The surface this antibody covers is a mostly helical patch on HypA, a hydrogenase maturation factor from Clostridia. Aromatic side chains fill its middle, with the target's N-terminus on one side and charged residues on the other.

Here is the target: MHEMSLMQSIFEQLETEIKKRELTKVSAVKLAVGQLTAAVPSALEFCFEYFAKDTVCEGAELIIEEVPAKGYCHDCEQEFAIDKRFICPKCNSTNTETISGRELYIDYITVDS

And here is the starting antibody Fv: VH: EVQLVESGGGLVQPGGSLRLSCAASGFTLSRYFMSWVRQAPGKGLEWVSVILRTGSTHYADSVKGRFTISRHNSKNTLYLQMNSLRAEDTAVYYCARLHMNDNVWGQGTTVTVSS VL: DIVMTQSPSFLSASVGDRVTITCRASQGVSDLTLAWYQQKPGKAPKLLIYAASNLASGVPSRFSGSGSGTEFTLTISSLQPEDFATYYCQQVSSSADFTFGQGTKLEIK

Predicted complex (target, then binder):
């Protein structure tokens, strides 16, 4: 479910680039996927194959880079790793901001030329 | 022309084993995920198993631990090894390529599990 | 696992009628993974609708699909004699688990 919707968004972006550049074959797609998306890499791989059939991405390699979940504590003025709670581990402040971990985007595509 | 042809069905006693085969033509089987789907007499469709392009496998709970999906790439053939067969496994078994907008089904092979 | 429940299980209608078959999921499913199949006696299923509303290649325009979330419908706008069949909805999860509805048998009066 979740990964299907994420992959649809990715394929909409891919289709735009494919049309704009008039690509006929894509050999690889590199995704940046944030930890906070909770997307399972093997599920993204299945969804990619499910959508790629009869497209220029058919048979392409899917490369997934996981982006760490990081917060910023406004009281300590430091970054911290987010685990289950969005609380600064140094001072227990709730005055925090998420700065990475929600990413879902195409880093690059590799084409045959 | 893309085709899938199942074989290996038959009559088998409860607790027995059977291996189904599915010969693919017109495409390279290992480049796609492939599925087995079954249909008991007078009943609906029931998904059984899938093997992904990567070789990873998934199974319906009703067959998990008893059935094994596999493929032989040079023979372009999909298999379903069925062990510890039960009466409720009696069905027509289809192999299928079930992508979003592109489906290919075989004609099915019949498995009957009876004393 | 997700349970797909169709209604009605059995339907009798006349040529020319408008027919609607409903599929309900036990939890929300992506309409991208929702398909409808037609199966005639002794034959393998045939894909009619993919992604909830897209007509598969070679399928007559009298067939249409709609819905989202937990409720989906297949509509035949003017029933033809060749539409006698059993109809199934199907979803696939991102973990590659497929689930079919129990089927709707359509008979022509």
């Amino acid at each position: 479910m979740h990964e299907m919707s994420l992959m649809q968004s990715i394929f909409e972006q891919l289709e735009t680039e494919i049309k704009k550049r008039e690509l006929t074959k894509v050999s690889a797609v590199k995704l940046a996927v944030g930890q906070l998306t909770a997307a399972v890499p093997s599920a993204l791989e299945f969804c990619f194959e499910y959508f790629a059939k009869d497209t220029v991405c058919e048979g392409a390699e899917l490369i997934i880079e996981e982006v760490p979940a990081k917060g910023y504590c406004h009281d300590c003025e430091q970054e911290f790793a987010i685990d289950k709670r969005f609380i600064c581990p140094k001072c227990n402040s709730t005055n925090t901001e998420t700065i990475s971990g929600r990413e879902l985007y195409i880093d690059y595509i590799t084409v045959d030329s | 022309e893309v085709q899938l042809v199942e074989s290996g069905g038959g009559l088998v006693q409860p607790g027995g084993s059977l291996r189904l085969s599915c010969a693919a033509s017109g495409f390279t089987l290992s480049r796609y995920f492939m599925s087995w789907v079954r249909q008991a007499p007078g009943k609906g469709l029931e998904w059984v198993s899938v093997i992904l392009r990567t070789g990873s496998t998934h199974y319906a709970d009703s067959v998990k631990g008893r059935f094994t999906i596999s493929r032989h790439n040079s023979k372009n053939t999909l298999y379903l090894q069925m062990n510890s067969l039960r009466a409720e496994d009696t069905a027509v078994y289809y192999c299928a390529r079930l992508h979003m907008n592109d489906n290919v089904w075989g004609q099915g092979t019949t498995v009957t599990v009876s004393s | 696992d997700i349970v797909m429940t169709q209604s009605p299980s059995f339907l009798s209608a006349s040529v020319g009628d408008r027919v609607t078959i409903t599929c309900r999921a036990s939890q929300g499913v992506s309409d991208l993974t929702l398909a409808w199949y037609q199966q005639k006696p002794g034959k393998a299923p045939k894909l009619l609708i993919y992604a909830a509303s897209n007509l598969a290649s070679g399928v007559p325009s009298r067939f249409s699909g709609s819905g989202s979330g937990t409720e989906f419908t297949l509509t035949i706008s003017s029933l033809q004699p060749e539409d006698f069949a059993t109809y199934y909805c199907q979803q696939v999860s991102s973990s590659a688990d497929f689930t079919f509805g129990q089927g709707t048998k359509l008979e022509i009066k």

Every structure and outcome here is a computed prediction, with no experiment to check it. Numbering is sequential along each chain, and residues with no chain label belong to the target.

At the outset, heavy-chain F33 lies across the target's F46, E49 and Y50. The heavy chain also reaches K53 and E58, while the light chain spans the N-terminus and the aromatic middle. Each trial builds on the current lead and is compared with it.

We begin with heavy-chain Y32W, F33I and H99W, which presumably make a far inferior binder. The model cannot place this variant reliably. The original residues meet the aromatic middle and E49, K53 and E58. Two bulky tryptophans may crowd that surface, but we cannot separate their effects from losing the phenylalanine.

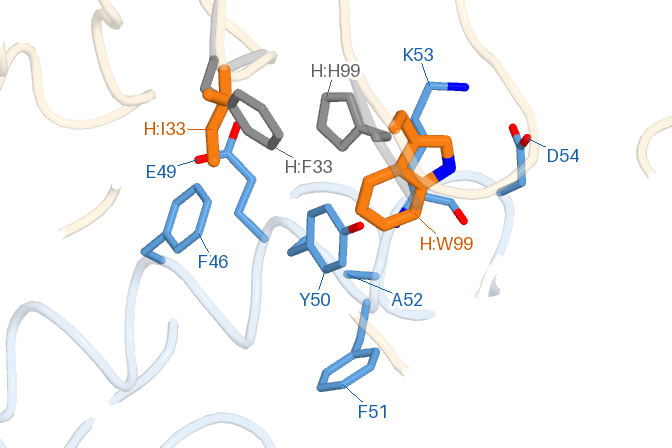
Heavy-chain H99W and F33I, overlaid on the earlier pose near target F46, E49, Y50 and K53, with old side chains gray, new ones orange and target residues blue. The close-ups each come from a single predicted structure, whose polar contacts are dashed; the text follows the consensus of the predictions, so the two can differ.

Next, heavy-chain Y32W with F33E: predicted binding is far down. Again, no dependable complex emerges. Glutamate would put a negative charge beside E49, where a ring used to cover F46 and Y50. That seems unfavorable, though the tryptophan is common to both trials.

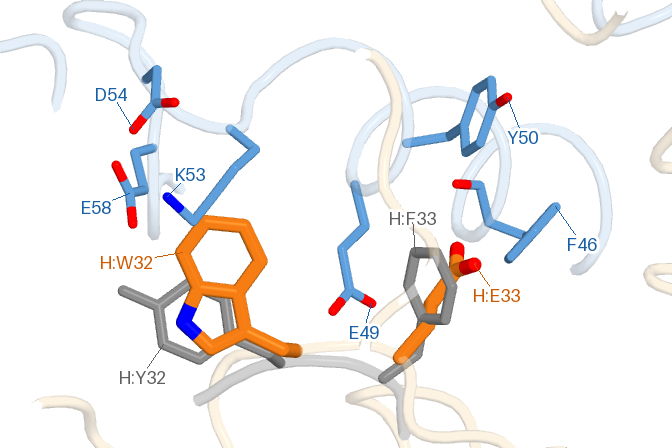
Heavy-chain F33E and Y32W, overlaid on the earlier pose near target F46, E49, Y50, K53 and E58.

If we make heavy-chain M100R, the antibody is expected to bind much more strongly. In CDR-H3, methionine touches Y50 and F51, whereas arginine keeps only Y50. Arginine can lie flat against an aromatic ring, but the contacts alone do not explain so large a gain. This becomes the current lead.

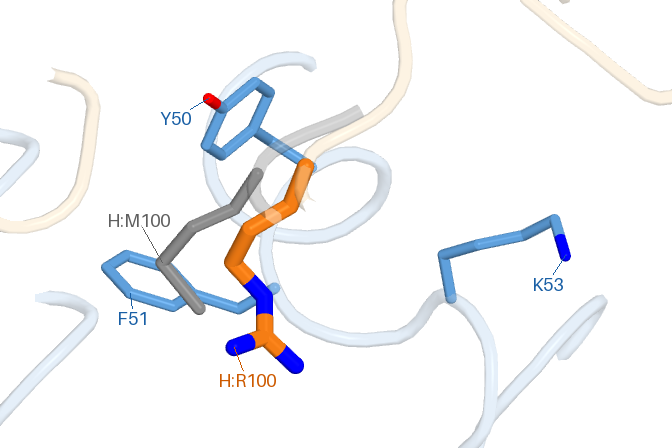
Heavy-chain M100R beside target Y50, F51 and K53.

With heavy-chain Y32R, the model suggests less avid binding. This CDR-H1 tyrosine leans against K53 and hydrogen-bonds to E58. Arginine makes a salt bridge to E58, but also brings its positive charge close to K53, and that repulsion may outweigh the attraction. We keep the tyrosine.

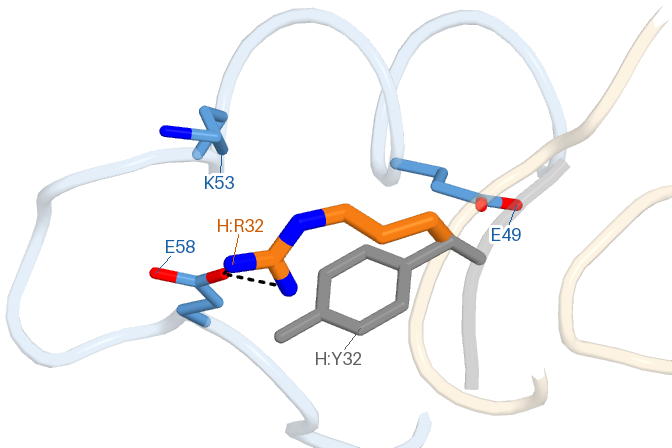
Heavy-chain Y32R among target E49, K53 and E58.

For heavy-chain F33S with light-chain S94G, the prediction is a setback. The new serine still touches F46 and hydrogen-bonds to E49, but no longer covers Y50. In CDR-L3, glycine gives up the hydrogen bond to E3 and only grazes its neighbors. Either loss could be responsible.

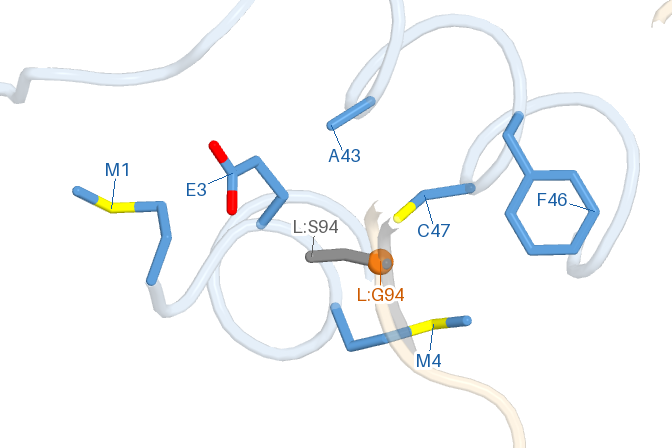
Light-chain S94G near target M1, E3, M4, A43, F46 and C47.

Owing to light-chain S30I, L32A and T33V together, the modelled complex strengthens. All sit in CDR-L1. Isoleucine meets M4 where serine met M1, and valine trades threonine's contact with Y50 for M1 while keeping M4. Alanine leaves Q8, stays against F51 and gains a backbone hydrogen bond to Y50. Nonpolar side chains plausibly suit these methionines, but the credit belongs to the set, which joins the current lead.

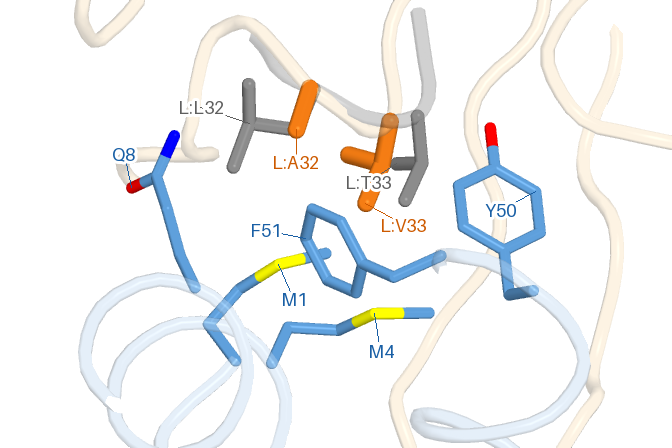
Light-chain L32A and T33V beside target M1, M4, Q8, Y50 and F51.

In the following trial, heavy-chain S56T and light-chain S95F presumably leave binding on par with the current lead. Heavy-chain position 56 stays clear of the target either way. The phenylalanine reaches V40 and A43, where serine had no lasting contact. Meanwhile, heavy-chain R53 loses its salt bridge to E45 and heavy-chain H99 its hydrogen bond to E49, so gains and losses may cancel. The lead is unchanged.

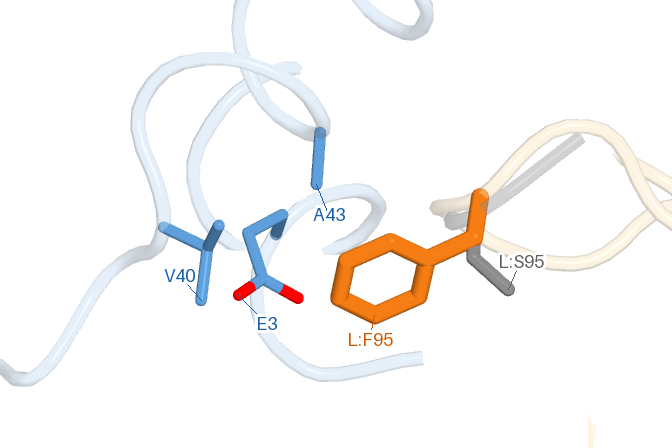
Light-chain S95F near target E3, V40 and A43.

Now heavy-chain N101K with light-chain G28N: computed binding is essentially flat. You might expect lysine to pair with D54, but it only brushes that residue, giving up the hydrogen bond asparagine made. Light-chain position 28 remains on the fringe of M1. We take neither mutation forward.

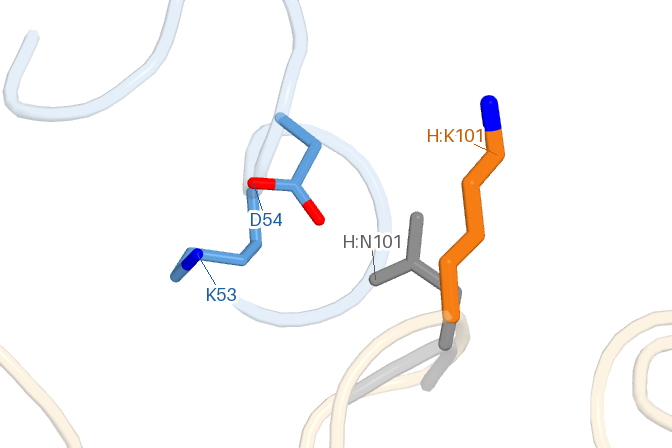
Heavy-chain N101K beside target K53 and D54.

Introduce heavy-chain R53Y and H99L with light-chain F98L, and the antibody is predicted to bind far less strongly. In CDR-H2, tyrosine still touches E49, but loses arginine's salt bridge to E45 and hydrogen bond to the A60 backbone. The heavy-chain leucine keeps K53 and lets go of E49, while the light-chain leucine falls short of F46. Heavy-chain Y32 and F33 lose their hydrogen bonds too, so the damage looks widespread.

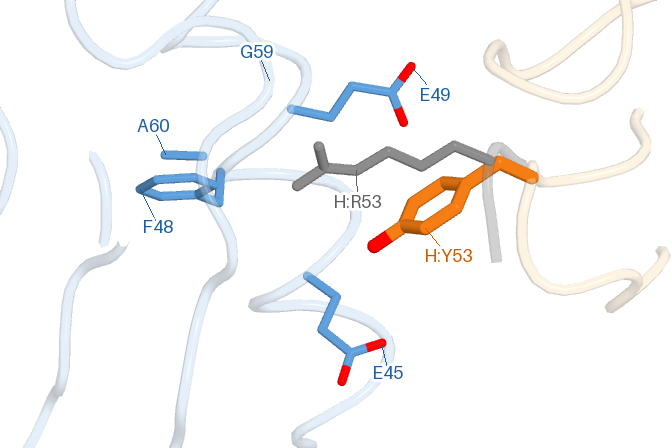
Heavy-chain R53Y near target E45, F48, E49, G59 and A60.

With light-chain S93G, S94G and F98L, we can expect less avid binding. Light-chain position 93 hardly engages the target before or after. However, light-chain S94 touched E3 and hydrogen-bonded to the M4 backbone, and glycine does neither. Leucine again misses F46. Adjacent glycines may also loosen CDR-L3, and across the interface heavy-chain Y32 comes away from K53 and E58.

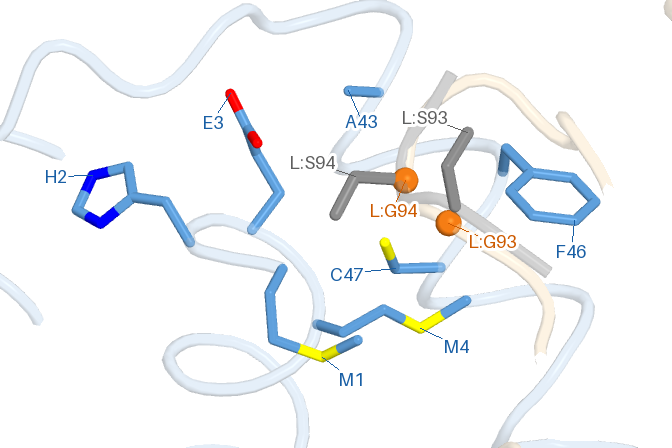
Light-chain S94G and S93G near target M1, E3, M4, A43 and F46.

Heavy-chain F33G and R53L with light-chain V92L amount to a major predicted setback. The model finds no convincing arrangement, so we can only reason from the old contacts. Glycine removes the ring over the aromatic middle, leucine cannot pair with E45 as arginine does, and the larger light-chain residue may crowd F46 and Y50.

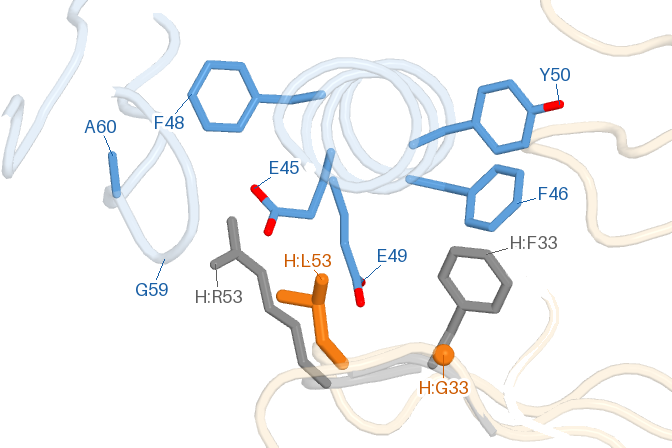
Heavy-chain R53L and F33G, overlaid on the earlier pose near target E45, F46, E49, Y50 and A60.

Through heavy-chain H99S and light-chain S95F, the computed complex grows stronger. Serine keeps histidine's contact with K53 but releases E49, and phenylalanine again rests against V40 and A43. Heavy-chain R53 exchanges its E45 salt bridge for a hydrogen bond to the G59 backbone. Since the phenylalanine brought no gain alongside heavy-chain S56T, the smaller serine, or this particular pairing, may be what helps. Both enter the current lead.

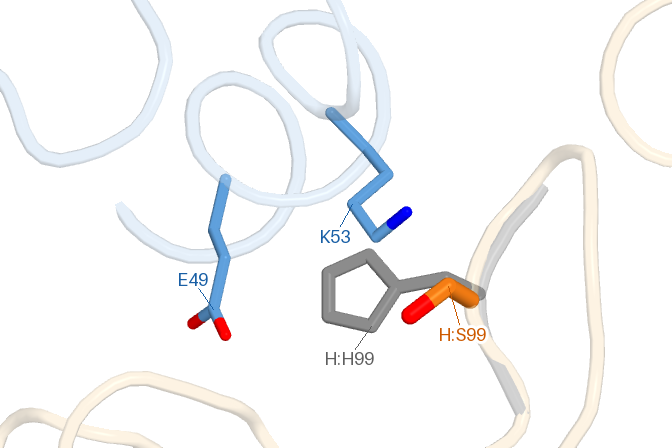
Heavy-chain H99S beside target E49 and K53.

Heavy-chain L52V and S99E with light-chain V33L presumably give a much poorer binder. Its placement is too uncertain to read new contacts. Valine could fall short of F46, and leucine could crowd M1 and M4. Glutamate might attract K53, but would also sit near E49. We cannot tell which matters.

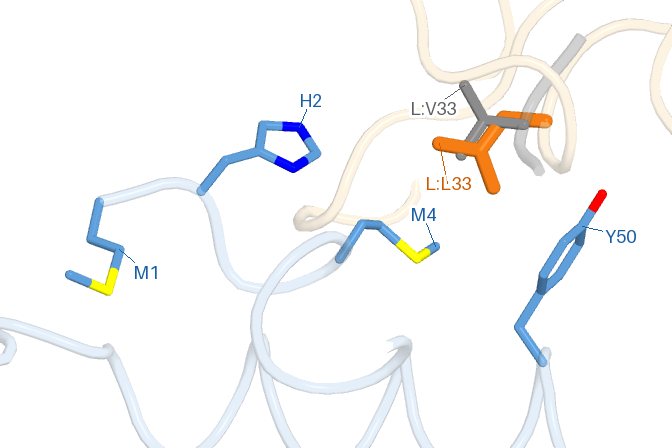
Light-chain V33L near target M1, H2, M4 and Y50.

Then heavy-chain Y32I and F33S with light-chain V29Y: modelled binding drops sharply. Isoleucine abandons K53 and E58. Serine hydrogen-bonds to E49 but leaves F46 and Y50, so a polar bond apparently does not make up for what is lost. Tyrosine fails to keep valine's contact with M1, and light-chain I30 slips off M4.

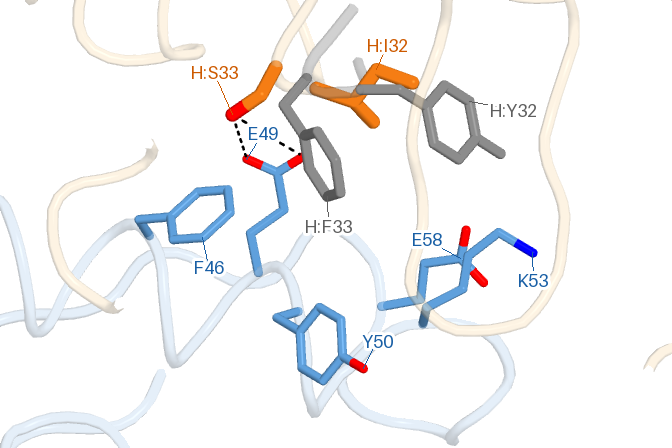
Heavy-chain F33S and Y32I near target F46, E49, Y50, K53 and E58.

If we make heavy-chain L98K, the antibody should bind less strongly, according to the model. Neither side chain has a lasting contact with the target, so the interface offers no explanation. Perhaps leucine supports the shape of CDR-H3 in a way that a charged lysine cannot. The leucine stays.

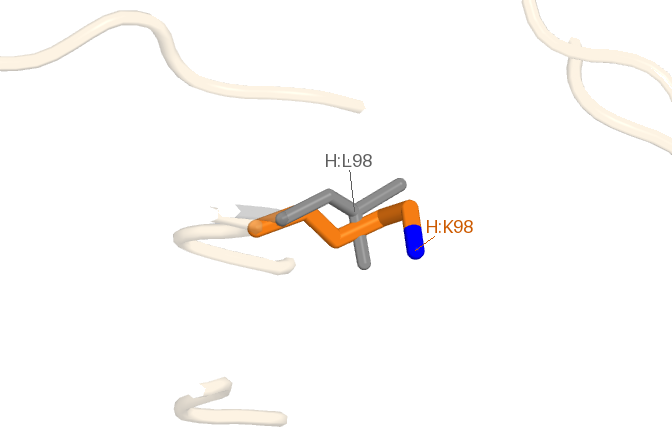
Heavy-chain L98K, with no target residue close enough to be drawn.

With heavy-chain Y32H, the antibody is predicted to bind about as before. Histidine only skims E49, K53 and E58, so tyrosine's hydrogen bond to E58 appears dispensable. That fits the idea that arginine's trouble here is its charge. The current lead keeps its tyrosine.

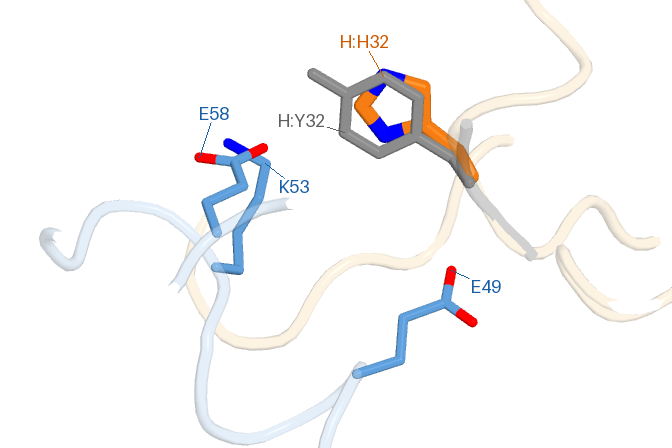
Heavy-chain Y32H near target E49, K53 and E58.

The best design overall therefore carries heavy-chain H99S and M100R, and light-chain S30I, L32A, T33V and S95F. It is predicted to bind far better than the start, with a confidently modelled interface.

Here is its sequence: VH: EVQLVESGGGLVQPGGSLRLSCAASGFTLSRYFMSWVRQAPGKGLEWVSVILRTGSTHYADSVKGRFTISRHNSKNTLYLQMNSLRAEDTAVYYCARLSRNDNVWGQGTTVTVSS VL: DIVMTQSPSFLSASVGDRVTITCRASQGVIDAVLAWYQQKPGKAPKLLIYAASNLASGVPSRFSGSGSGTEFTLTISSLQPEDFATYYCQQVSSFADFTFGQGTKLEIK

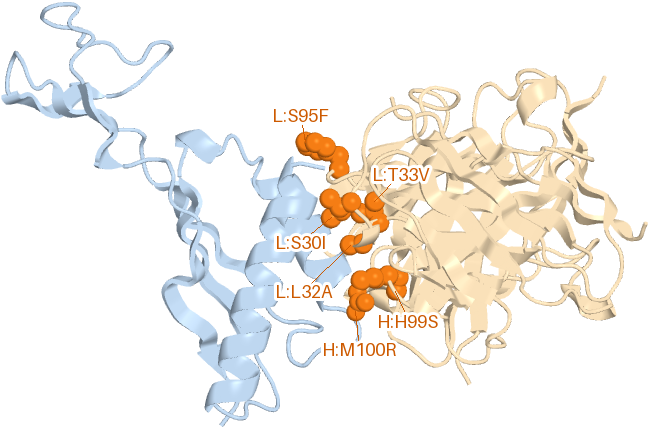
The whole final complex, with the target pale blue, the binder pale orange and side chains that differ from the start as orange spheres.

So what does this target want? The predictions favor nonpolar cover for F46 and Y50, supplied by heavy-chain F33 and L52 and light-chain V92 and A96. Every variant replacing heavy-chain F33 fares worse, though always with other mutations present. The clearest single gain is arginine at heavy-chain 100, which in the final model lies against Y50 and F51 and hydrogen-bonds to the backbones of Y50 and K53.

Around the N-terminal methionines, they favor aliphatic residues at light-chain 29, 30 and 33, with a small alanine at light-chain 32 and a hydrogen-bonding serine at light-chain 94. Phenylalanine at light-chain 95 covers V40 and A43, and is favored together with serine at heavy-chain 99. On the charged side, they favor arginine at heavy-chain 53 to reach the G59 and A60 backbone, and tyrosine or histidine at heavy-chain 32, while heavy-chain D102 pairs with K53 in the final model.

They argue against arginine at heavy-chain 32, lysine at heavy-chain 98 and, less directly, glycine at light-chain 94 or the loss of light-chain F98. And they give us no reason to trade aromatic cover of F46 and Y50 for an extra hydrogen bond.